Scientist: The target is a DUF7344 domain-containing protein from Halobacteria.

Target sequence: MNEEFFWRDDQRTREVIRLMTQITQSISTENALEIVANSERRSVLTRLRDSENNVVTLNKLVDHITSENPPPEPAGVGRSEQIVLKLEHTHLPKLADIGLIEYDDRTDTVRYHPDERVEKLHQFVTTELE

Starting minibinder: SARDYLRSMVRRFRRRLRAAAEAAGEGGAEELRRARRRFFRRLRRILPDSSDVQALLERLYRED

Computed backbone of the complex, before any changes:
Amino acid sequence: MNEEFFWRDDQRTREVIRLMTQITQSISTENALEIVANSERRSVLTRLRDSENNVVTLNKLVDHITSENPPPEPAGVGRSEQIVLKLEHTHLPKLADIGLIEYDDRTDTVRYHPDERVEKLHQFVTTELE
Amino acid sequence: SARDYLRSMVRRFRRRLRAAAEAAGEGGAEELRRARRRFFRRLRRILPDSSDVQALLERLYRED
Repeated sequence: MNEEFFWRDDQRTREVIRLMTQITQSISTENALEIVANSERRSVLTRLRDSENNVVTLNKLVDHITSENPPPEPAGVGRSEQIVLKLEHTHLPKLADIGLIEYDDRTDTVRYHPDERVEKLHQFVTTELE
Repeated sequence: SARDYLRSMVRRFRRRLRAAAEAAGEGGAEELRRARRRFFRRLRRILPDSSDVQALLERLYRED
């Protein structure tokens, strides 16, 4: 993050960039690897990256996970409920714990805080291993 | 653990590389060597902050 943009070279802009870098670099290598290790969490990251305003509803996350991870047989009753439970009890808490998201259970919305390393690792896994 | 997932990534890549070598026969050896170098180089650049991870990746690269 020492990249200097000649057309943006003022102290206030550098201060904001520095602060944002410190926030994103709080996510350790170990945490980035753990987050990206799970295919359903990778599906969540894909949907969050593709959002226009870094805000996505829980239902849209469920839909995306379902579309990317179709069951081998037609889904029975309750598949969406099972995915909601995993999101609420496992995936969203893990993502929130390291600062990648904020979850508002009043509106069932997720706000995404992109981390450069997690996104690069996720894209790498998708490109090279899938 | 993070180290376990990293080893798993390398194993999955090695399997893909081996499958590509079998499909291509003898004609693709240099391209496969370049793909291997690129894989490790990119992964090391993505994860620069951990000396333990860097050492593990270097060891896994040399063991190929």

Colleague: Every structure and outcome here comes from computational prediction, not from an assay.

Scientist: What's the verdict on the first trial, F39R with R42Q in the binder?

Colleague: Unfavourable, with much weaker predicted binding. In the binder's second helix, Phe39 and Arg42 lie against target Phe124, and Arg42 forms a salt bridge with target Glu128. The variant can't be placed reliably, perhaps because it gives up both the ring and the bridging charge.

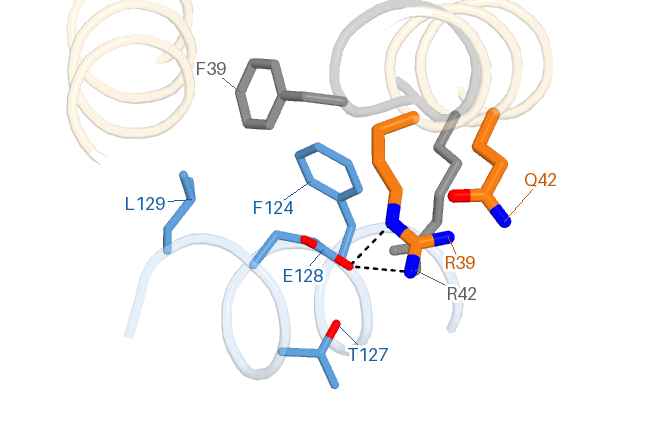
F39R and R42Q near target Phe124 and Glu128, with old side chains gray, new ones orange and target residues blue. Throughout, dashed lines are the polar contacts of just the one model drawn; the description keeps to bonds found in a majority of the models.

Scientist: Does Y5L with F39Y gain or lose affinity against the incumbent, still the starting design?

Colleague: It loses a great deal of predicted affinity. Binder Tyr5, in the first helix, covers target Leu33, Val36 and Ala37. Leucine offers that nonpolar patch less surface, and Tyr39 adds a hydroxyl, but no dependable complex emerges to show which matters.

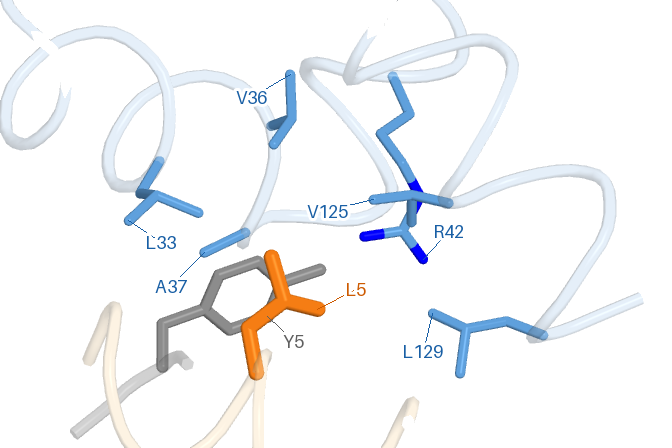
Y5L beside target Leu33, Val36 and Ala37.

Scientist: Would L6R with D49Y be considered affinity-maturing?

Colleague: No, it severely erodes modelled affinity. Binder Leu6 grazes target Leu33, and Asp49, in the binder's loop, pairs with target Arg117. Tyrosine can't supply that negative charge, though the new contacts are uncertain.

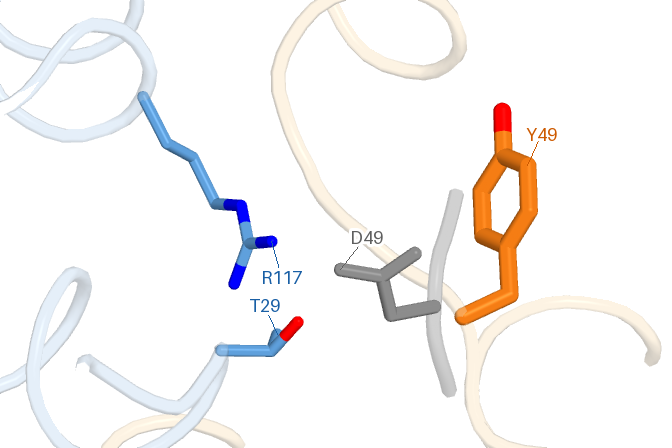
D49Y near target Thr29 and Arg117, with the variant laid onto the earlier pose.

Scientist: What's the verdict on A2F with R42Y?

Colleague: Unfavourable: computed binding is far weaker. Binder Ala2 sits against target Glu30 and Leu33, where phenylalanine may be too bulky, and Tyr42 lacks the charge that paired with target Glu128. With no trustworthy placement, both explanations are inferences.

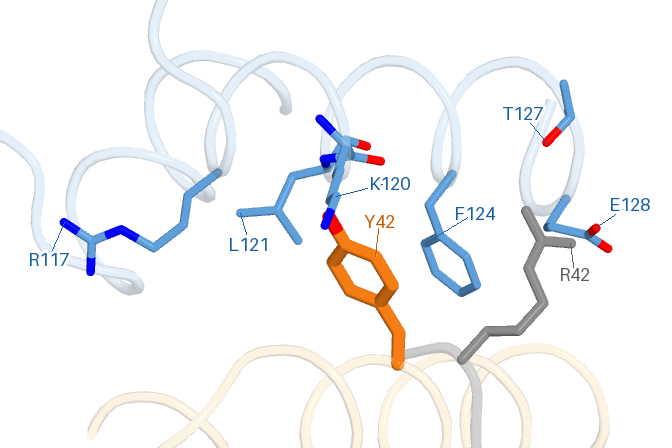
R42Y near target Lys120, Phe124 and Glu128.

Scientist: Does R16K with A35R gain or lose affinity?

Colleague: It gains predicted affinity and becomes the incumbent, so both replacements carry forward. In the first helix, Lys16 keeps arginine's contact with target Leu129 but drops its hydrogen bond to the target's Glu128 backbone. Position 35, in the second helix, makes no lasting contact before or after. The contacts don't explain this gain.

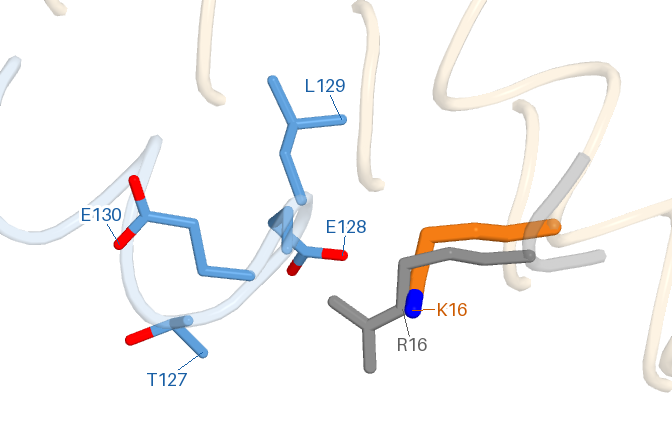
R16K beside target Glu128 and Leu129.

Scientist: Would F39L with L43Y mature affinity?

Colleague: No, predicted affinity falls steeply. Binder Phe39 and Leu43 both meet target Phe124. Shrinking one while making the other larger and more polar may spoil that fit, but the variant's position is unresolved.

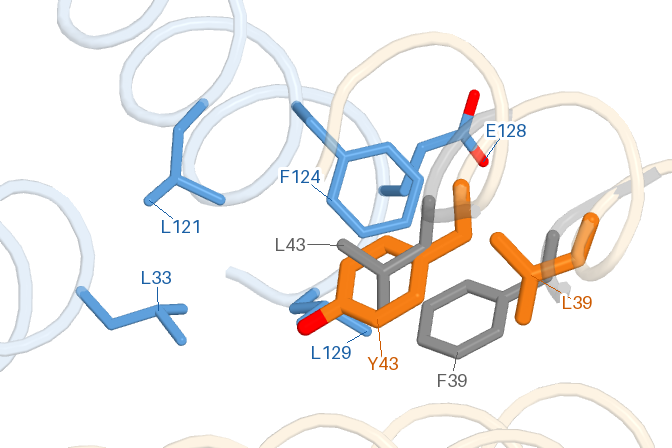
F39L and L43Y around target Phe124.

Scientist: What's the verdict on M9L with P48R?

Colleague: Neutral. Predicted binding is about unchanged, so the incumbent stays. In the first helix, Leu9 keeps methionine's contact with target Leu129 and trades target Phe124 for Val125. In the loop, Arg48 brushes target Thr29, whereas proline had no steady partner. Hydrophobic contacts gained elsewhere may offset lost polar ones.

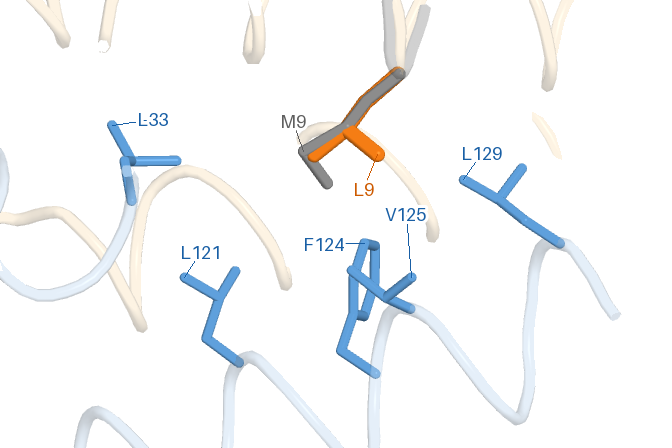
M9L among target Phe124, Val125 and Leu129.

Scientist: Does Y5M with L43M gain or lose affinity?

Colleague: It loses heavily in the prediction. Binder Met43 still meets target Phe124, but Met5 touches target Leu33 and Glu34, leaving Val36 and Ala37. Binder Arg38 also loses its salt bridge to target Glu128. A flexible chain may cover the nonpolar patch less well than a ring.

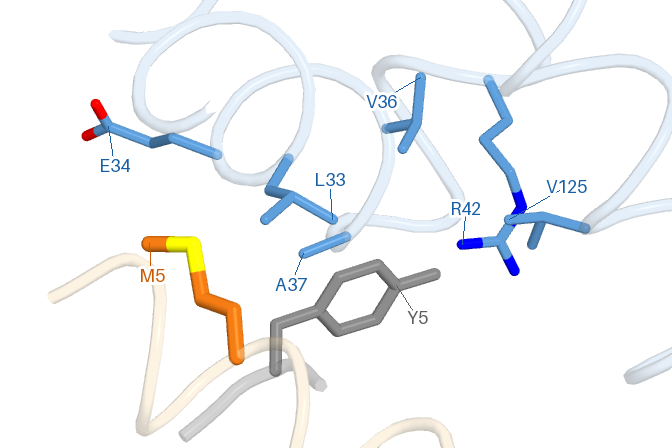
Y5M near target Leu33, Glu34, Val36 and Ala37.

Scientist: Would L6V with R42F count as affinity-maturing?

Colleague: No, it erodes computed affinity. Val6 only skims target Leu33, which the incumbent's leucine rests against. Phe42 contacts target Lys120 and Phe124, but the binder shifts, and the bridges from positions 38 and 42 to target Glu128 disappear. The new packing apparently doesn't compensate.

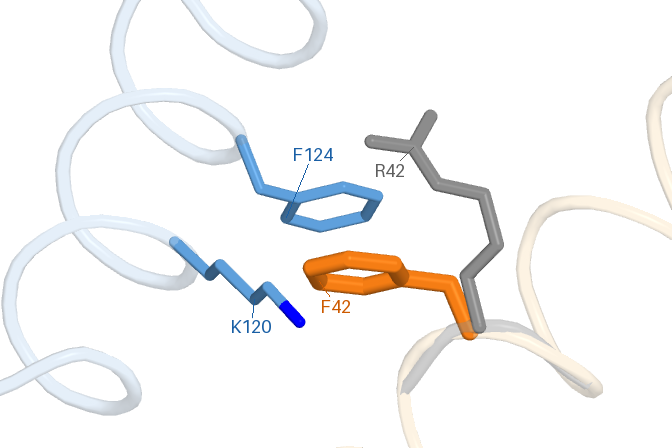
R42F beside target Lys120 and Phe124, with the old binder laid onto the new pose.

Scientist: What's the verdict on M9E with F13W?

Colleague: Unfavourable, with much weaker binding expected. In the first helix, Trp13 meets target Leu129 more fully than phenylalanine does, but Glu9 leaves target Phe124 and hardly reaches Leu129. A carboxylate probably suits this hydrophobic surface poorly.

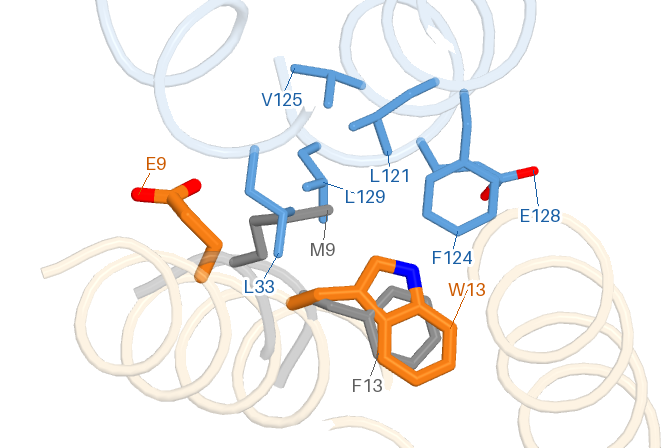
M9E and F13W near target Phe124 and Leu129.

Scientist: Does R42V with I46E gain or lose affinity?

Colleague: It loses modelled affinity by a wide margin. Ile46, in the binder's second helix, nestles against target Lys120, Leu121 and Phe124; glutamate exchanges that for a backbone hydrogen bond with target Arg117. Val42 still touches target Phe124 but can't bridge to Glu128. Either loss could matter.

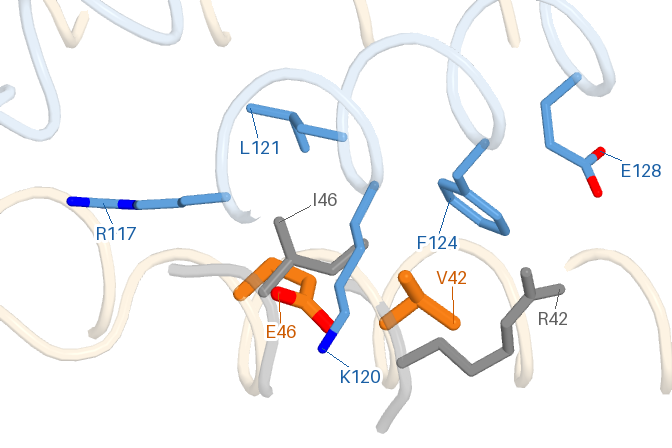
I46E and R42V near target Arg117, Leu121, Phe124 and Glu128.

Scientist: Would R42F with L43M mature affinity?

Colleague: No, predicted affinity declines. The binder shifts: Phe42 lies against target Leu121 and Phe124 without the old salt bridge, and residue 43 moves from target Phe124 to Leu121. Binder Ile46 loses target Leu121, suggesting the new packing displaces the old.

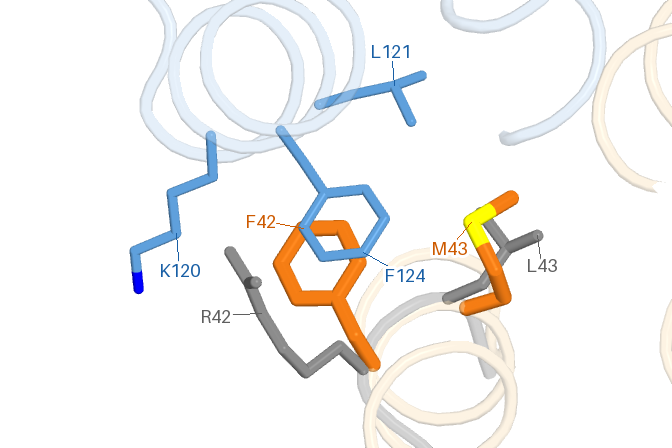
R42F and L43M near target Leu121 and Phe124, with the old binder laid onto the new pose.

Scientist: What's the verdict on R12S with D49E?

Colleague: Unfavourable, with weaker predicted binding. Glu49 preserves the bridge to target Arg117. Arg12, in the binder's first helix, leans on target Leu129 and hydrogen-bonds to its backbone, while serine scarcely reaches it. That grip may outweigh arginine's repulsion from the target's own Arg42.

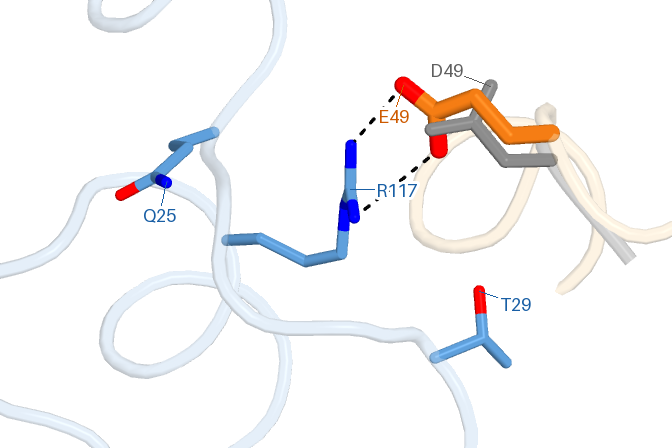
D49E near target Thr29 and Arg117.

Scientist: Does R12M with D49N gain or lose affinity?

Colleague: It loses computed affinity. Met12 still touches target Leu129 but lacks the hydrogen bond, and neutral Asn49 lets go of target Arg117. Binder Leu47, Ser50 and Val53 also leave target Thr29, so the loop may be seated less well.

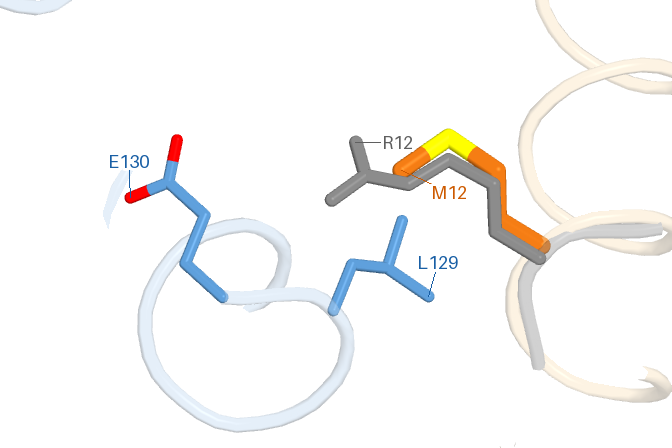
R12M beside target Leu129 and Glu130.

Scientist: Would R12A with R42F be affinity-maturing?

Colleague: No, it erodes predicted affinity. Ala12 gives up most contact with target Leu129, and Phe42 meets target Lys120 and Phe124 without bridging to Glu128. The binder moves, drawing its Ile46 off target Leu121 and Phe124. Both arginines may help hold it in register.

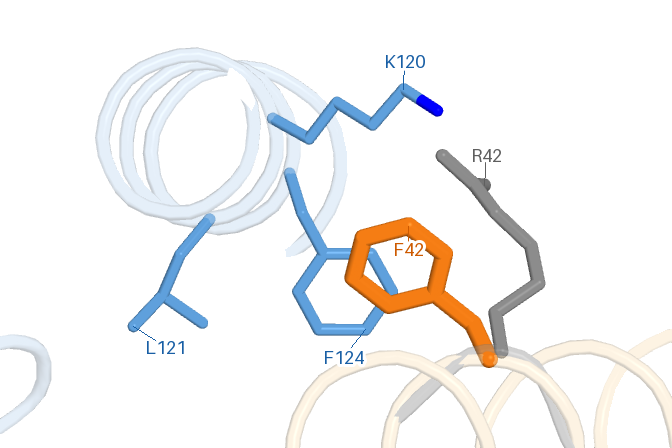
R42F near target Lys120, Leu121 and Phe124, with the old binder laid onto the new pose.

Scientist: What's the verdict on R38Q with L43F?

Colleague: Unfavourable: modelled binding is far weaker. Phe43 reaches target Leu33 and Leu121 as well as Phe124, but Gln38, on the same helix, forfeits the bridge to target Glu128. First-helix contacts rearrange too, so crowding or the missing charge could be responsible.

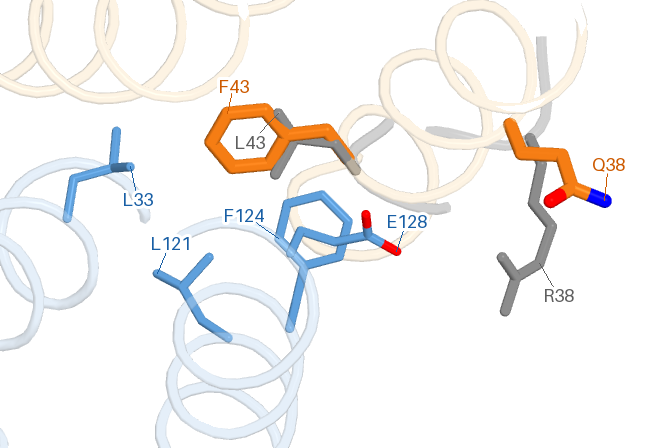
L43F and R38Q near target Leu33, Leu121, Phe124 and Glu128.

Scientist: Does Y5F with L47F gain or lose affinity?

Colleague: It gains predicted affinity, and both replacements join the incumbent. Phe5 keeps tyrosine's contacts with target Leu33, Val36 and Ala37, so the hydroxyl seems dispensable. In the loop, Phe47 retains target Thr29 and Leu33 and adds Arg117 and Leu121, plausibly filling space that leucine leaves. Binder Arg37 and Arg44 also pick up target Phe6 and Trp7, respectively, while some other contacts lapse. Neither replacement can be credited alone.

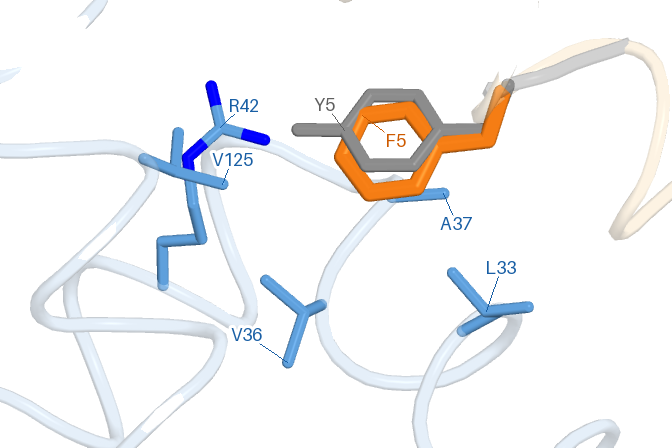
Y5F beside target Leu33, Val36 and Ala37, with the old binder laid onto the new pose.

Scientist: Would R42F with L43M mature affinity on this incumbent?

Colleague: No, it sharply erodes predicted affinity. Binder Arg42 and Leu43 still rest on target Phe124 in the incumbent, with the arginine bridging to target Glu128. This time the variant finds no reliable placement; perhaps this background accommodates the earlier shift less easily.

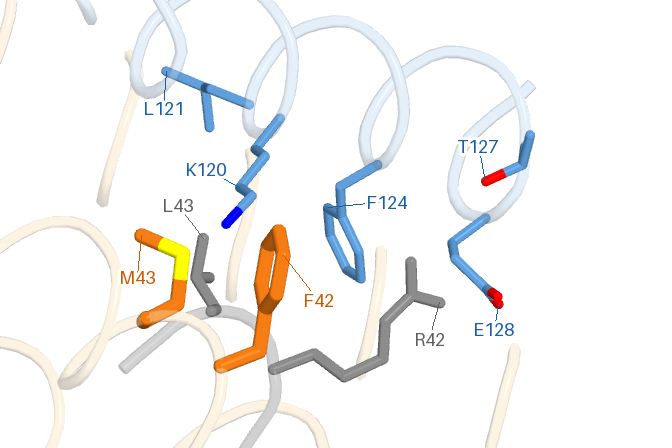
R42F and L43M near target Leu121, Phe124 and Glu128.

Scientist: Which design comes out best overall?

Colleague: The one carrying Y5F, R16K, A35R and L47F, whose interface is confidently modelled and whose predicted binding improves on the start.

Final sequence: SARDFLRSMVRRFRRKLRAAAEAAGEGGAEELRRRRRRFFRRLRRIFPDSSDVQALLERLYRED

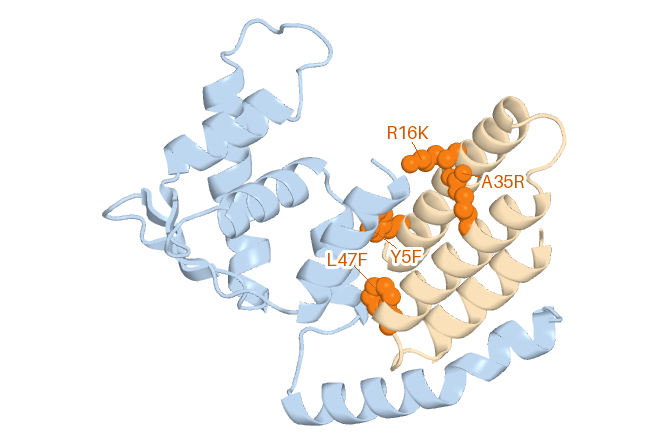
The final complex, with the target pale blue, the binder pale orange and side chains that differ from the start as orange spheres.

Scientist: What does this target want from a binder?

Colleague: The predictions favour a hydrophobic centre. That means an aromatic ring at binder position 5 over target Leu33, Val36 and Ala37, methionine or leucine at 9, and phenylalanine at 47 reaching target Leu121. Binder Phe39, Leu43 and Ile46 gather around target Phe124.

Around that centre they favour polar partners: binder Arg38 and Arg42 for target Glu128, Asp49 for target Arg117, and Arg12 for the target's Leu129 backbone. In the final model, binder Arg44 and Arg45 also pair with target Asp10, and the third helix meets target Trp7, though no trial probes those contacts.

They disfavour acids at binder positions 9 and 46, nonaromatic chains at 5, and the replacements tried at 12, 38, 39, 42, 43 and 49, even when new packing appears. Since every trial pairs replacements, each single-position preference remains an inference.